The target is the PRC barrel domain of ribosome maturation factor RimM from Heliobacterium modesticaldum.

Target sequence: PDSYYHFQLEGLSVFTEAGERLGQIEEILETGSNDVYVVRQASPPGEVLIPALKSVVLKVDLAAGTMTVRLPDGL

Starting antibody Fv, numbered sequentially along each chain: VH: EVQLVQSGAEVKKPGESLKISCKGSGYNFTGHPHGWVRQMPGKGLEWMGLIWPGFGMTEYSPSFQGQVTISADKSITTAYLQWSSLKASDTAMYYCARIDSEGTRTFDSWGQGTLVTVSS VL: DIVMTQTPLSSPVTLGQPASISCRSSQSLQNRFGTNFLSWLQQRPGQPPRLLIYEASNRYSGVPDRFSGSGAGTDFTLKISRVEAEDVGVYYCMQDRGLHYTFGGGTKVEIK

Co-folded model of the target and the binder:
Amino acid sequence: PDSYYHFQLEGLSVFTEAGERLGQIEEILETGSNDVYVVRQASPPGEVLIPALKSVVLKVDLAAGTMTVRLPDGL
Amino acid sequence: EVQLVQSGAEVKKPGESLKISCKGSGYNFTGHPHGWVRQMPGKGLEWMGLIWPGFGMTEYSPSFQGQVTISADKSITTAYLQWSSLKASDTAMYYCARIDSEGTRTFDSWGQGTLVTVSS
Amino acid sequence: DIVMTQTPLSSPVTLGQPASISCRSSQSLQNRFGTNFLSWLQQRPGQPPRLLIYEASNRYSGVPDRFSGSGAGTDFTLKISRVEAEDVGVYYCMQDRGLHYTFGGGTKVEIK
């Protein structure tokens, strides 16, 4: 239920709780403890790495093609 | 400008505890991972692990898992490397370095190093 | 862990002559978009390491253009087109494909 294959997550649009779009998941980095999503957008150009922690990934909506995240005070 | 300033050199005996520090400034400390790298005398570089302070996320090299503790205090923008019981083989230079999670995705800024000497 | 093998161990070079350092990884460092996650670091005597090249071929800010990186997949090269006295030190490759990092064994560049 809260587990997803990487192909299901790649391409999702990632938004903050406030509705700000961070980009799309282009790549998922596997680590020893938690996956890390590489979220990129072209306009404006930018990249954000987001750890796949339960406290961070609030919602995955595959039908809508979105993921909602809570970012710490490092905005 | 990005700066990483490490605590001073340490001379310790086997069995003693130690916590060394790395204070970051000139950037968003919580937004980037910080790694620790060991360099034994006359040897190369070894990645020990990292902490991403904003997320509270740590990762350890398999060689160092259970051997050290990596932590941070966001309120003073400081990362730490800690031993509960030092061994003579822990004698080395220890570097902290910032991983630029928004650009290069690699160690783009390095501290000056902390020399730890463990001898009886 | 991805093993990084670096050759040669030592590269004595006449001033003004080129130097070439090889790095090989046990697994591909290239992602599905073609980016190669390989960095080159320089450590001058008595100094901390500094970043020279990231993503195999991009020079970091302030790095002279006599340094160039090339390669893809598992085979990478750092070249110094004309070695200067300030280039003495140890050079390391490092894979940064994910958030687990491994270094090559280092190559000492020295003036003969």
């Amino acid at each position: 239920p809260d587990s997803y294959y990487h192909f299901q997550l790649e391409g999702l649009s990632v938004f903050t709780e406030a509705g700000e779009r961070l980009g799309q998941i282009e790549e998922i980095l596997e680590t020893g403890s938690n996956d890390v999503y590489v979220v990129r957008q072209a306009s404006p150009p930018g990249e954000v790495l987001i750890p796949a922690l339960k406290s961070v990934v609030l919602k995955v909506d595959l039908a809508a093609g979105t993921m909602t995240v809570r970012l710490p005070d490092g905005l | 400008e990005v700066q990483l300033v490490q605590s001073g050199a340490e001379v310790k005996k086997p069995g003693e505890s130690l916590k060394i520090s790395c204070k970051g400034s000139g950037y968003n400390f919580t937004g980037h991972p910080h790694g620790w790298v060991r360099q034994m005398p006359g040897k190369g570089l070894e990645w020990m692990g990292l902490i991403w302070p904003g997320f509270g996320m740590t990762e350890y090299s398999p060689s160092f898992q259970g051997q050290v503790t990596i932590s941070a205090d966001k309120s003073i923008t400081t990362a730490y490397l800690q031993w509960s019981s030092l061994k003579a083989s822990d004698t080395a230079m220890y570097y902290c370095a910032r991983i630029d999670s928004e650009g290069t995705r690699t160690f783009d800024s390095w501290g000056q190093g902390t020399l730890v000497t463990v001898s009886s | 862990d991805i093993v990084m093998t670096q050759t040669p161990l030592s590269s004595p070079v006449t001033l003004g002559q080129p130097a070439s350092i090889s790095c090989r990884s046990s697994q591909s460092l290239q992602n599905r978009f073609g980016t190669n996650f390989l960095s080159w670091l320089q450590q001058r005597p008595g100094q901390p390491p500094r970043l020279l090249i990231y993503e195999a071929s991009n020079r970091y800010s302030g790095v002279p253009d006599r340094f160039s990186g090339s390669g893809a997949g598992t085979d990478f090269t750092l070249k110094i087109s004309r070695v200067e006295a300030e280039d003495v030190g140890v050079y390391y490759c490092m894979q940064d494909r994910g958030l687990h990092y491994t270094f090559g064994g280092g190559t000492k560049v020295e003036i003969k």

All structures and outcomes below are computed, so statements about binding describe the predicted quality of an interface and rest on no experiment.

The first variant combines heavy F55I with light H100N and scores far below the starting design, which remains the template. Heavy F55, in CDR-H2, originally lies against a hydrophobic patch of target P51, V56, L71 and P72, while light H100, in CDR-L3, meets target T31. The variant cannot be placed reliably on the target. Isoleucine may cover the patch less well than a ring, although either substitution could be responsible.

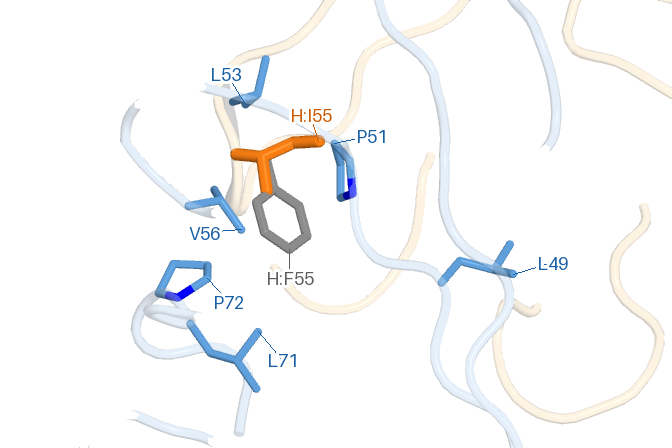
Heavy F55I overlaid on the earlier pose near target P51, V56 and P72, with the old side chain gray, the new one orange and target residues blue. Throughout, dashed lines are the polar contacts of just the one model drawn; the text goes by what most predictions agree on, which may be fewer bonds.

With heavy F55Y and heavy S101L, the modelled interface improves. The tyrosine retains target P51, V56 and P72, gives up L71 and reaches L53 and L75. In CDR-H3, leucine packs against target L49, which serine only grazed. Hydrogen bonds also appear from heavy T30 and light H100 to the backbone of target G74 and G32, respectively. Broader hydrophobic coverage plausibly explains the gain, and both substitutions enter the template.

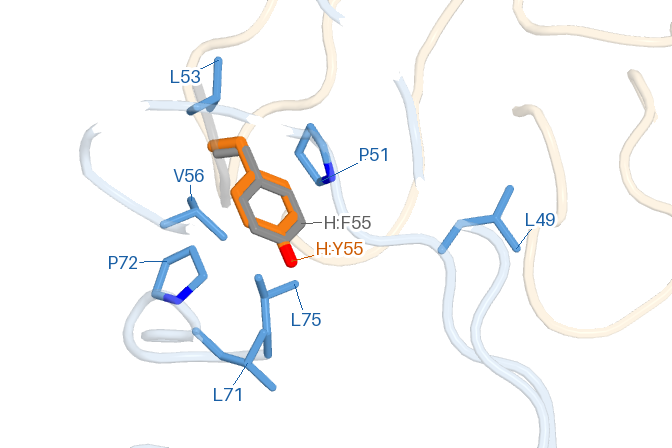
Heavy F55Y among target P51, L53, V56, P72 and L75.

Adding heavy M57F and heavy E102Q is expected to enhance affinity. Where methionine met only target P51, the CDR-H2 phenylalanine also covers N34 and V36. The CDR-H3 glutamine merely brushes target E47, though removing a negative charge nearby may help. Elsewhere, light F33 gains contact with target R40 and heavy R105 no longer sits close to that like charge, while heavy T30 and light N31 lose hydrogen bonds. Both substitutions are carried forward, their separate contributions unresolved.

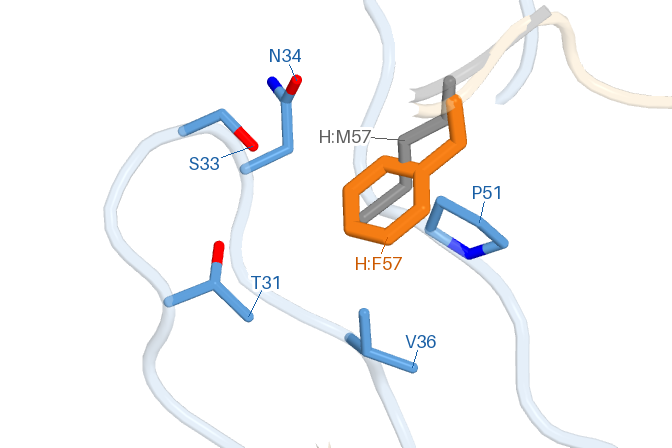
Heavy M57F beside target N34, V36 and P51.

Heavy F57Y together with heavy R105W gives a much lower predicted affinity, and the template is kept. No dependable pose emerges. Tryptophan cannot reproduce the salt bridge from the CDR-H3 arginine to target E47, and the added hydroxyl may be poorly accommodated near target V36 and P51.

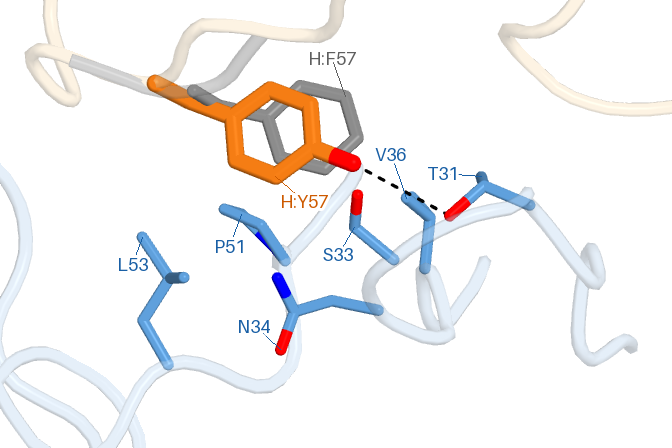
Heavy F57Y with target N34, V36 and P51.

Pairing heavy W52L with light Y101F leaves predicted affinity essentially unchanged, and neither is adopted. The CDR-H2 leucine keeps the tryptophan's contact with target L49 but loses P51, while neither side chain at light position 101 makes persistent contact with the target. Neighbouring contacts shift, and gains such as a hydrogen bond from heavy Y55 to the backbone of target L49 may offset the losses.

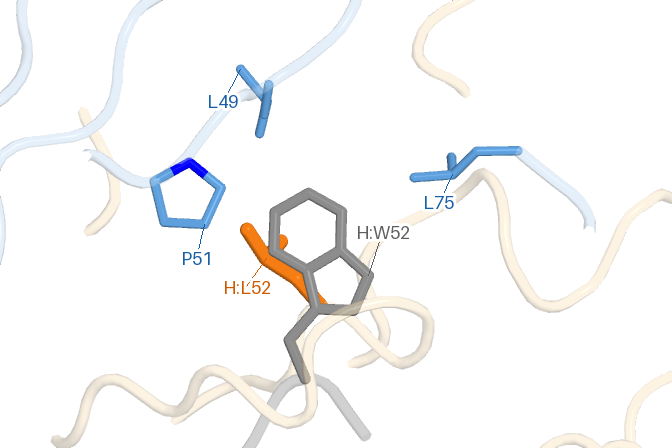
Heavy W52L near target L49, P51 and L75.

The variant carrying heavy T30A and light G98T is expected to be a weaker binder and is set aside. In CDR-H1, marginal contact with target D73, G74 and L75 shrinks to L75 alone. In CDR-L3, threonine loses the glycine's glancing contact with target L29. Heavy Y55 meanwhile gains target L71, and these small changes do not readily explain the decline.

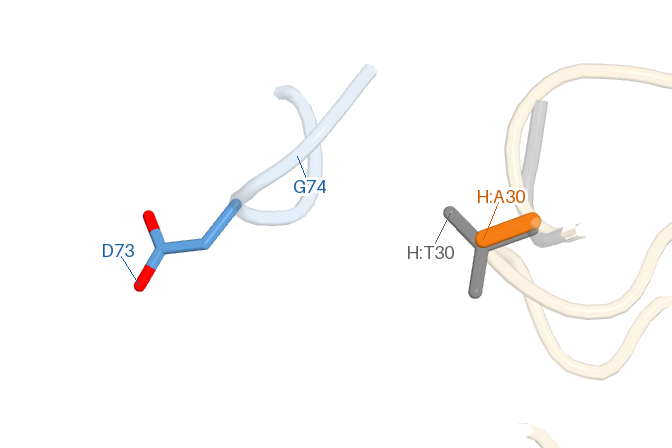
Heavy T30A next to target D73 and G74.

When heavy G54D accompanies heavy F57S, the modelled interface deteriorates sharply, so the template stands. The variant has no reliable placement, which leaves only the old contacts as a guide. Serine removes the ring that covered target N34, V36 and P51, and aspartate introduces a charge where the CDR-H2 glycine skirted target P72, possibly too near the acidic D73.

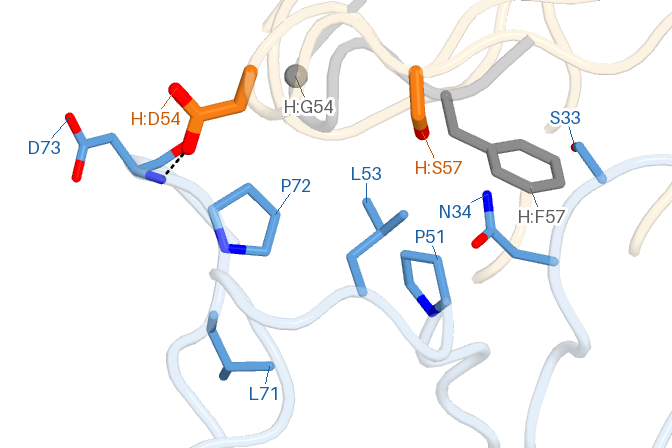
Heavy F57S and G54D with target N34, P51, P72 and D73.

Heavy F57H with heavy R105M is expected to reduce affinity greatly and is not retained. The binding geometry is again uncertain. Histidine offers a smaller, more polar ring to target V36 and P51, and methionine keeps much of the arginine's length without the charge that paired with target E47. Either change could account for the result.

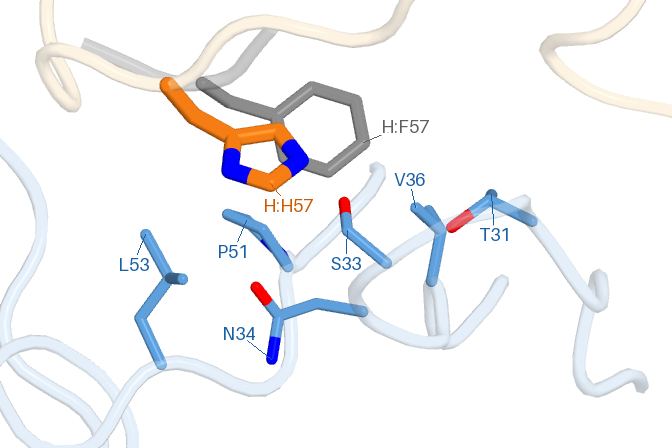
Heavy F57H near target N34, V36 and P51.

The combination of heavy G54L and light G98D scores far below the template and is discarded. Leucine makes fuller contact with target P72 than glycine did, while light position 98 trades a faint contact with target L29 for one with E30. Heavy T58 loses its backbone hydrogen bond to target S33, light F33 leaves target R40, and heavy R105 again approaches that like charge, although light N31 recovers its hydrogen bond to target E27. The acidic surface may repel the aspartate, and either glycine may permit a loop conformation that larger residues disturb.

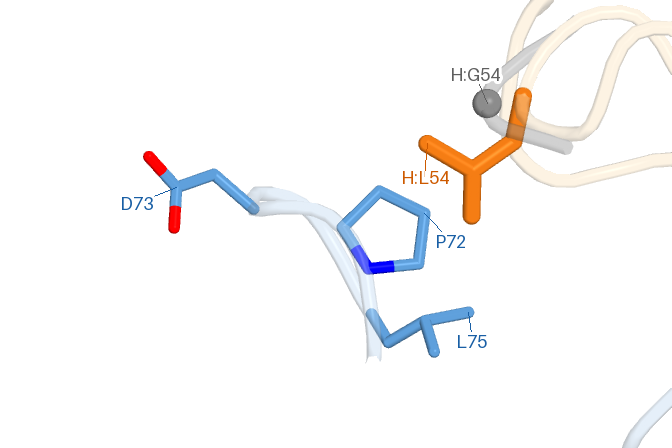
Heavy G54L alongside target P72, D73 and L75.

A variant with light R32K and light D96N scores about level with the template, which stays in place. In CDR-L1, lysine preserves the salt bridge to target E26, and also packs against that residue and hydrogen bonds to its backbone. Light position 96, in CDR-L3, makes no lasting contact before or after. Either basic side chain thus appears to suit target E26.

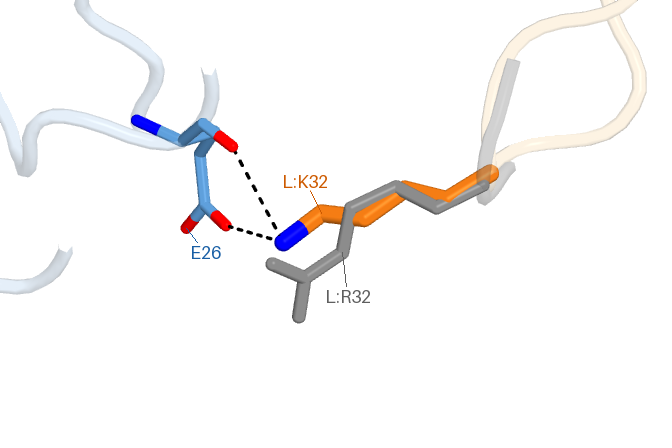
Light R32K next to target E26.

With heavy L101V and heavy R105Y, predicted affinity is far lower, and neither substitution is kept. No trustworthy pose is obtained. The shorter valine may fall short of target L49, against which leucine rested, and tyrosine cannot form the salt bridge to target E47. As with tryptophan and methionine, loss of the charge at heavy position 105 is a plausible cause, though each time another substitution accompanies it.

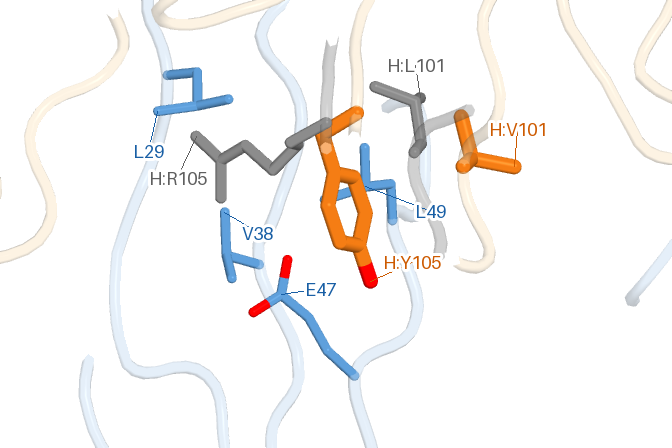
Heavy R105Y and L101V with target L29, V38, E47 and L49.

Introducing heavy T30I and heavy L101Y yields what is expected to be a much weaker binder, leaving the template unchanged. Locally, both add contact: isoleucine settles against target G74, which threonine only skimmed, and tyrosine covers target V48 as well as L49. In CDR-H2, however, heavy Y55 loses target L53, heavy F57 loses target N34, and heavy T58 loses its hydrogen bond to target S33. The extra bulk may shift the antibody away from its fit along that loop.

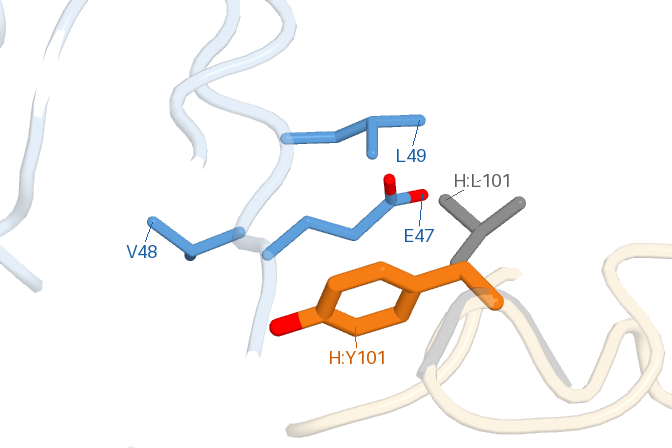
Heavy L101Y beside target E47, V48 and L49.

Heavy T58S and light F33S together make no appreciable difference to predicted affinity and are not taken up. The hydrogen bond from heavy position 58 to target S33 survives, consistent with its being made through the backbone. In CDR-L1, serine replaces the ring's packing against target E26 and R40 with a hydrogen bond to E26, which may be a roughly even exchange.

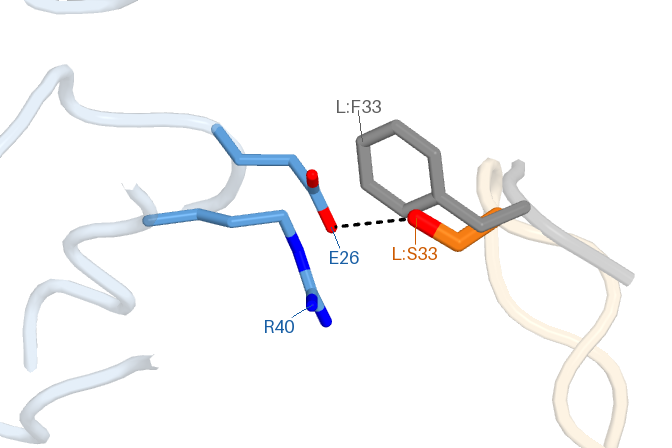
Light F33S near target E26 and R40.

Under light F33M and light R97K, the modelled interface deteriorates, and the template is retained. Methionine loses the contacts with target E26 and R40 and, unlike serine, supplies nothing in their place. In CDR-L3, lysine gives up the arginine's salt bridge to target E27 and only grazes L29, suggesting that charge alone is insufficient here. Heavy T58 also loses its bond to target S33. These losses seem to outweigh new contacts made by heavy T30, F57 and Q102.

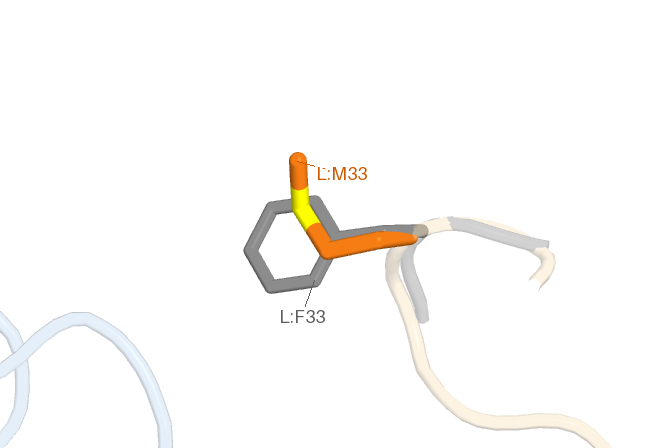
Light F33M, with the earlier binder overlaid on the new pose and no target residue near enough to be drawn.

Combining heavy G31L with heavy F57Q is expected to reduce affinity substantially, so both are left out. The CDR-H1 leucine lies against target G74 and L75, where glycine scarcely reached L75. Glutamine forms a hydrogen bond to target S33 but surrenders the ring's contacts with N34, V36 and P51, and heavy E59 loses its bond to the backbone of target S33. The lost packing is a likely cause, although a cost from the leucine cannot be excluded.

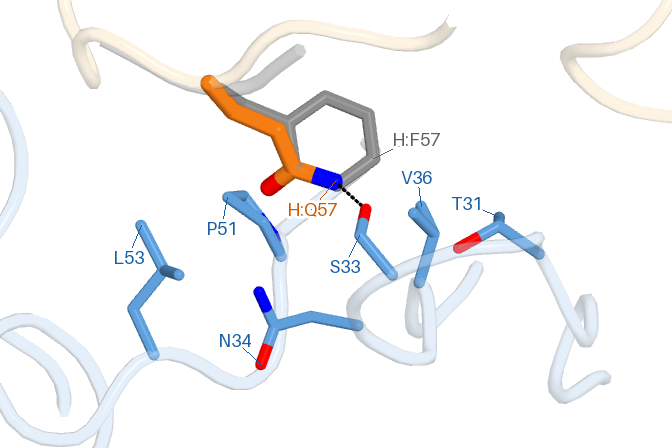
Heavy F57Q among target S33, N34, V36 and P51.

The best design overall carries heavy F55Y, M57F, S101L and E102Q, with the light chain unchanged. It is expected to be a far stronger binder than the starting design, and its interface is predicted with moderate confidence.

Final sequence: VH: EVQLVQSGAEVKKPGESLKISCKGSGYNFTGHPHGWVRQMPGKGLEWMGLIWPGYGFTEYSPSFQGQVTISADKSITTAYLQWSSLKASDTAMYYCARIDLQGTRTFDSWGQGTLVTVSS VL: DIVMTQTPLSSPVTLGQPASISCRSSQSLQNRFGTNFLSWLQQRPGQPPRLLIYEASNRYSGVPDRFSGSGAGTDFTLKISRVEAEDVGVYYCMQDRGLHYTFGGGTKVEIK

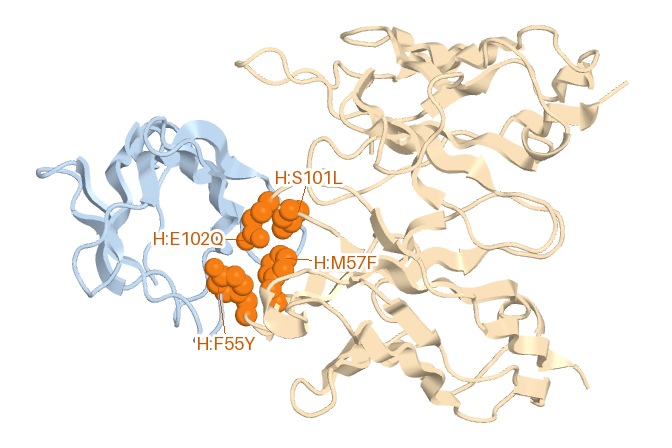
The whole final complex, with the target pale blue, the antibody pale orange and the side chains that differ from the start shown as orange spheres.

Against this target, the predictions favor a hydrophobic centre supplied by the heavy chain. Tyrosine at heavy 55 spans target P51, L53, V56, P72 and L75, phenylalanine at heavy 57 covers target N34, V36 and P51, and leucine at heavy 101 meets target L49, as does either tryptophan or leucine at heavy 52. Around this centre, heavy N28, T58 and E59 hydrogen bond to the target's loops, and basic residues answer its glutamates: arginine at heavy 105 for E47, arginine at light 97 for E27, and arginine or lysine at light 32 for E26. Light 33 appears to accept phenylalanine or serine, both of which engage target E26, and a neutral residue at heavy 102 may help near target E47.

The predictions disfavor losing the ring at heavy 55, placing a more polar side chain at heavy 57, removing the charge at heavy 105, and replacing the glycines at heavy 54 and light 98. They also caution against bulk that adds local contacts at the expense of those made by CDR-H2. Because every variant carries two substitutions, each preference for a single position remains an inference.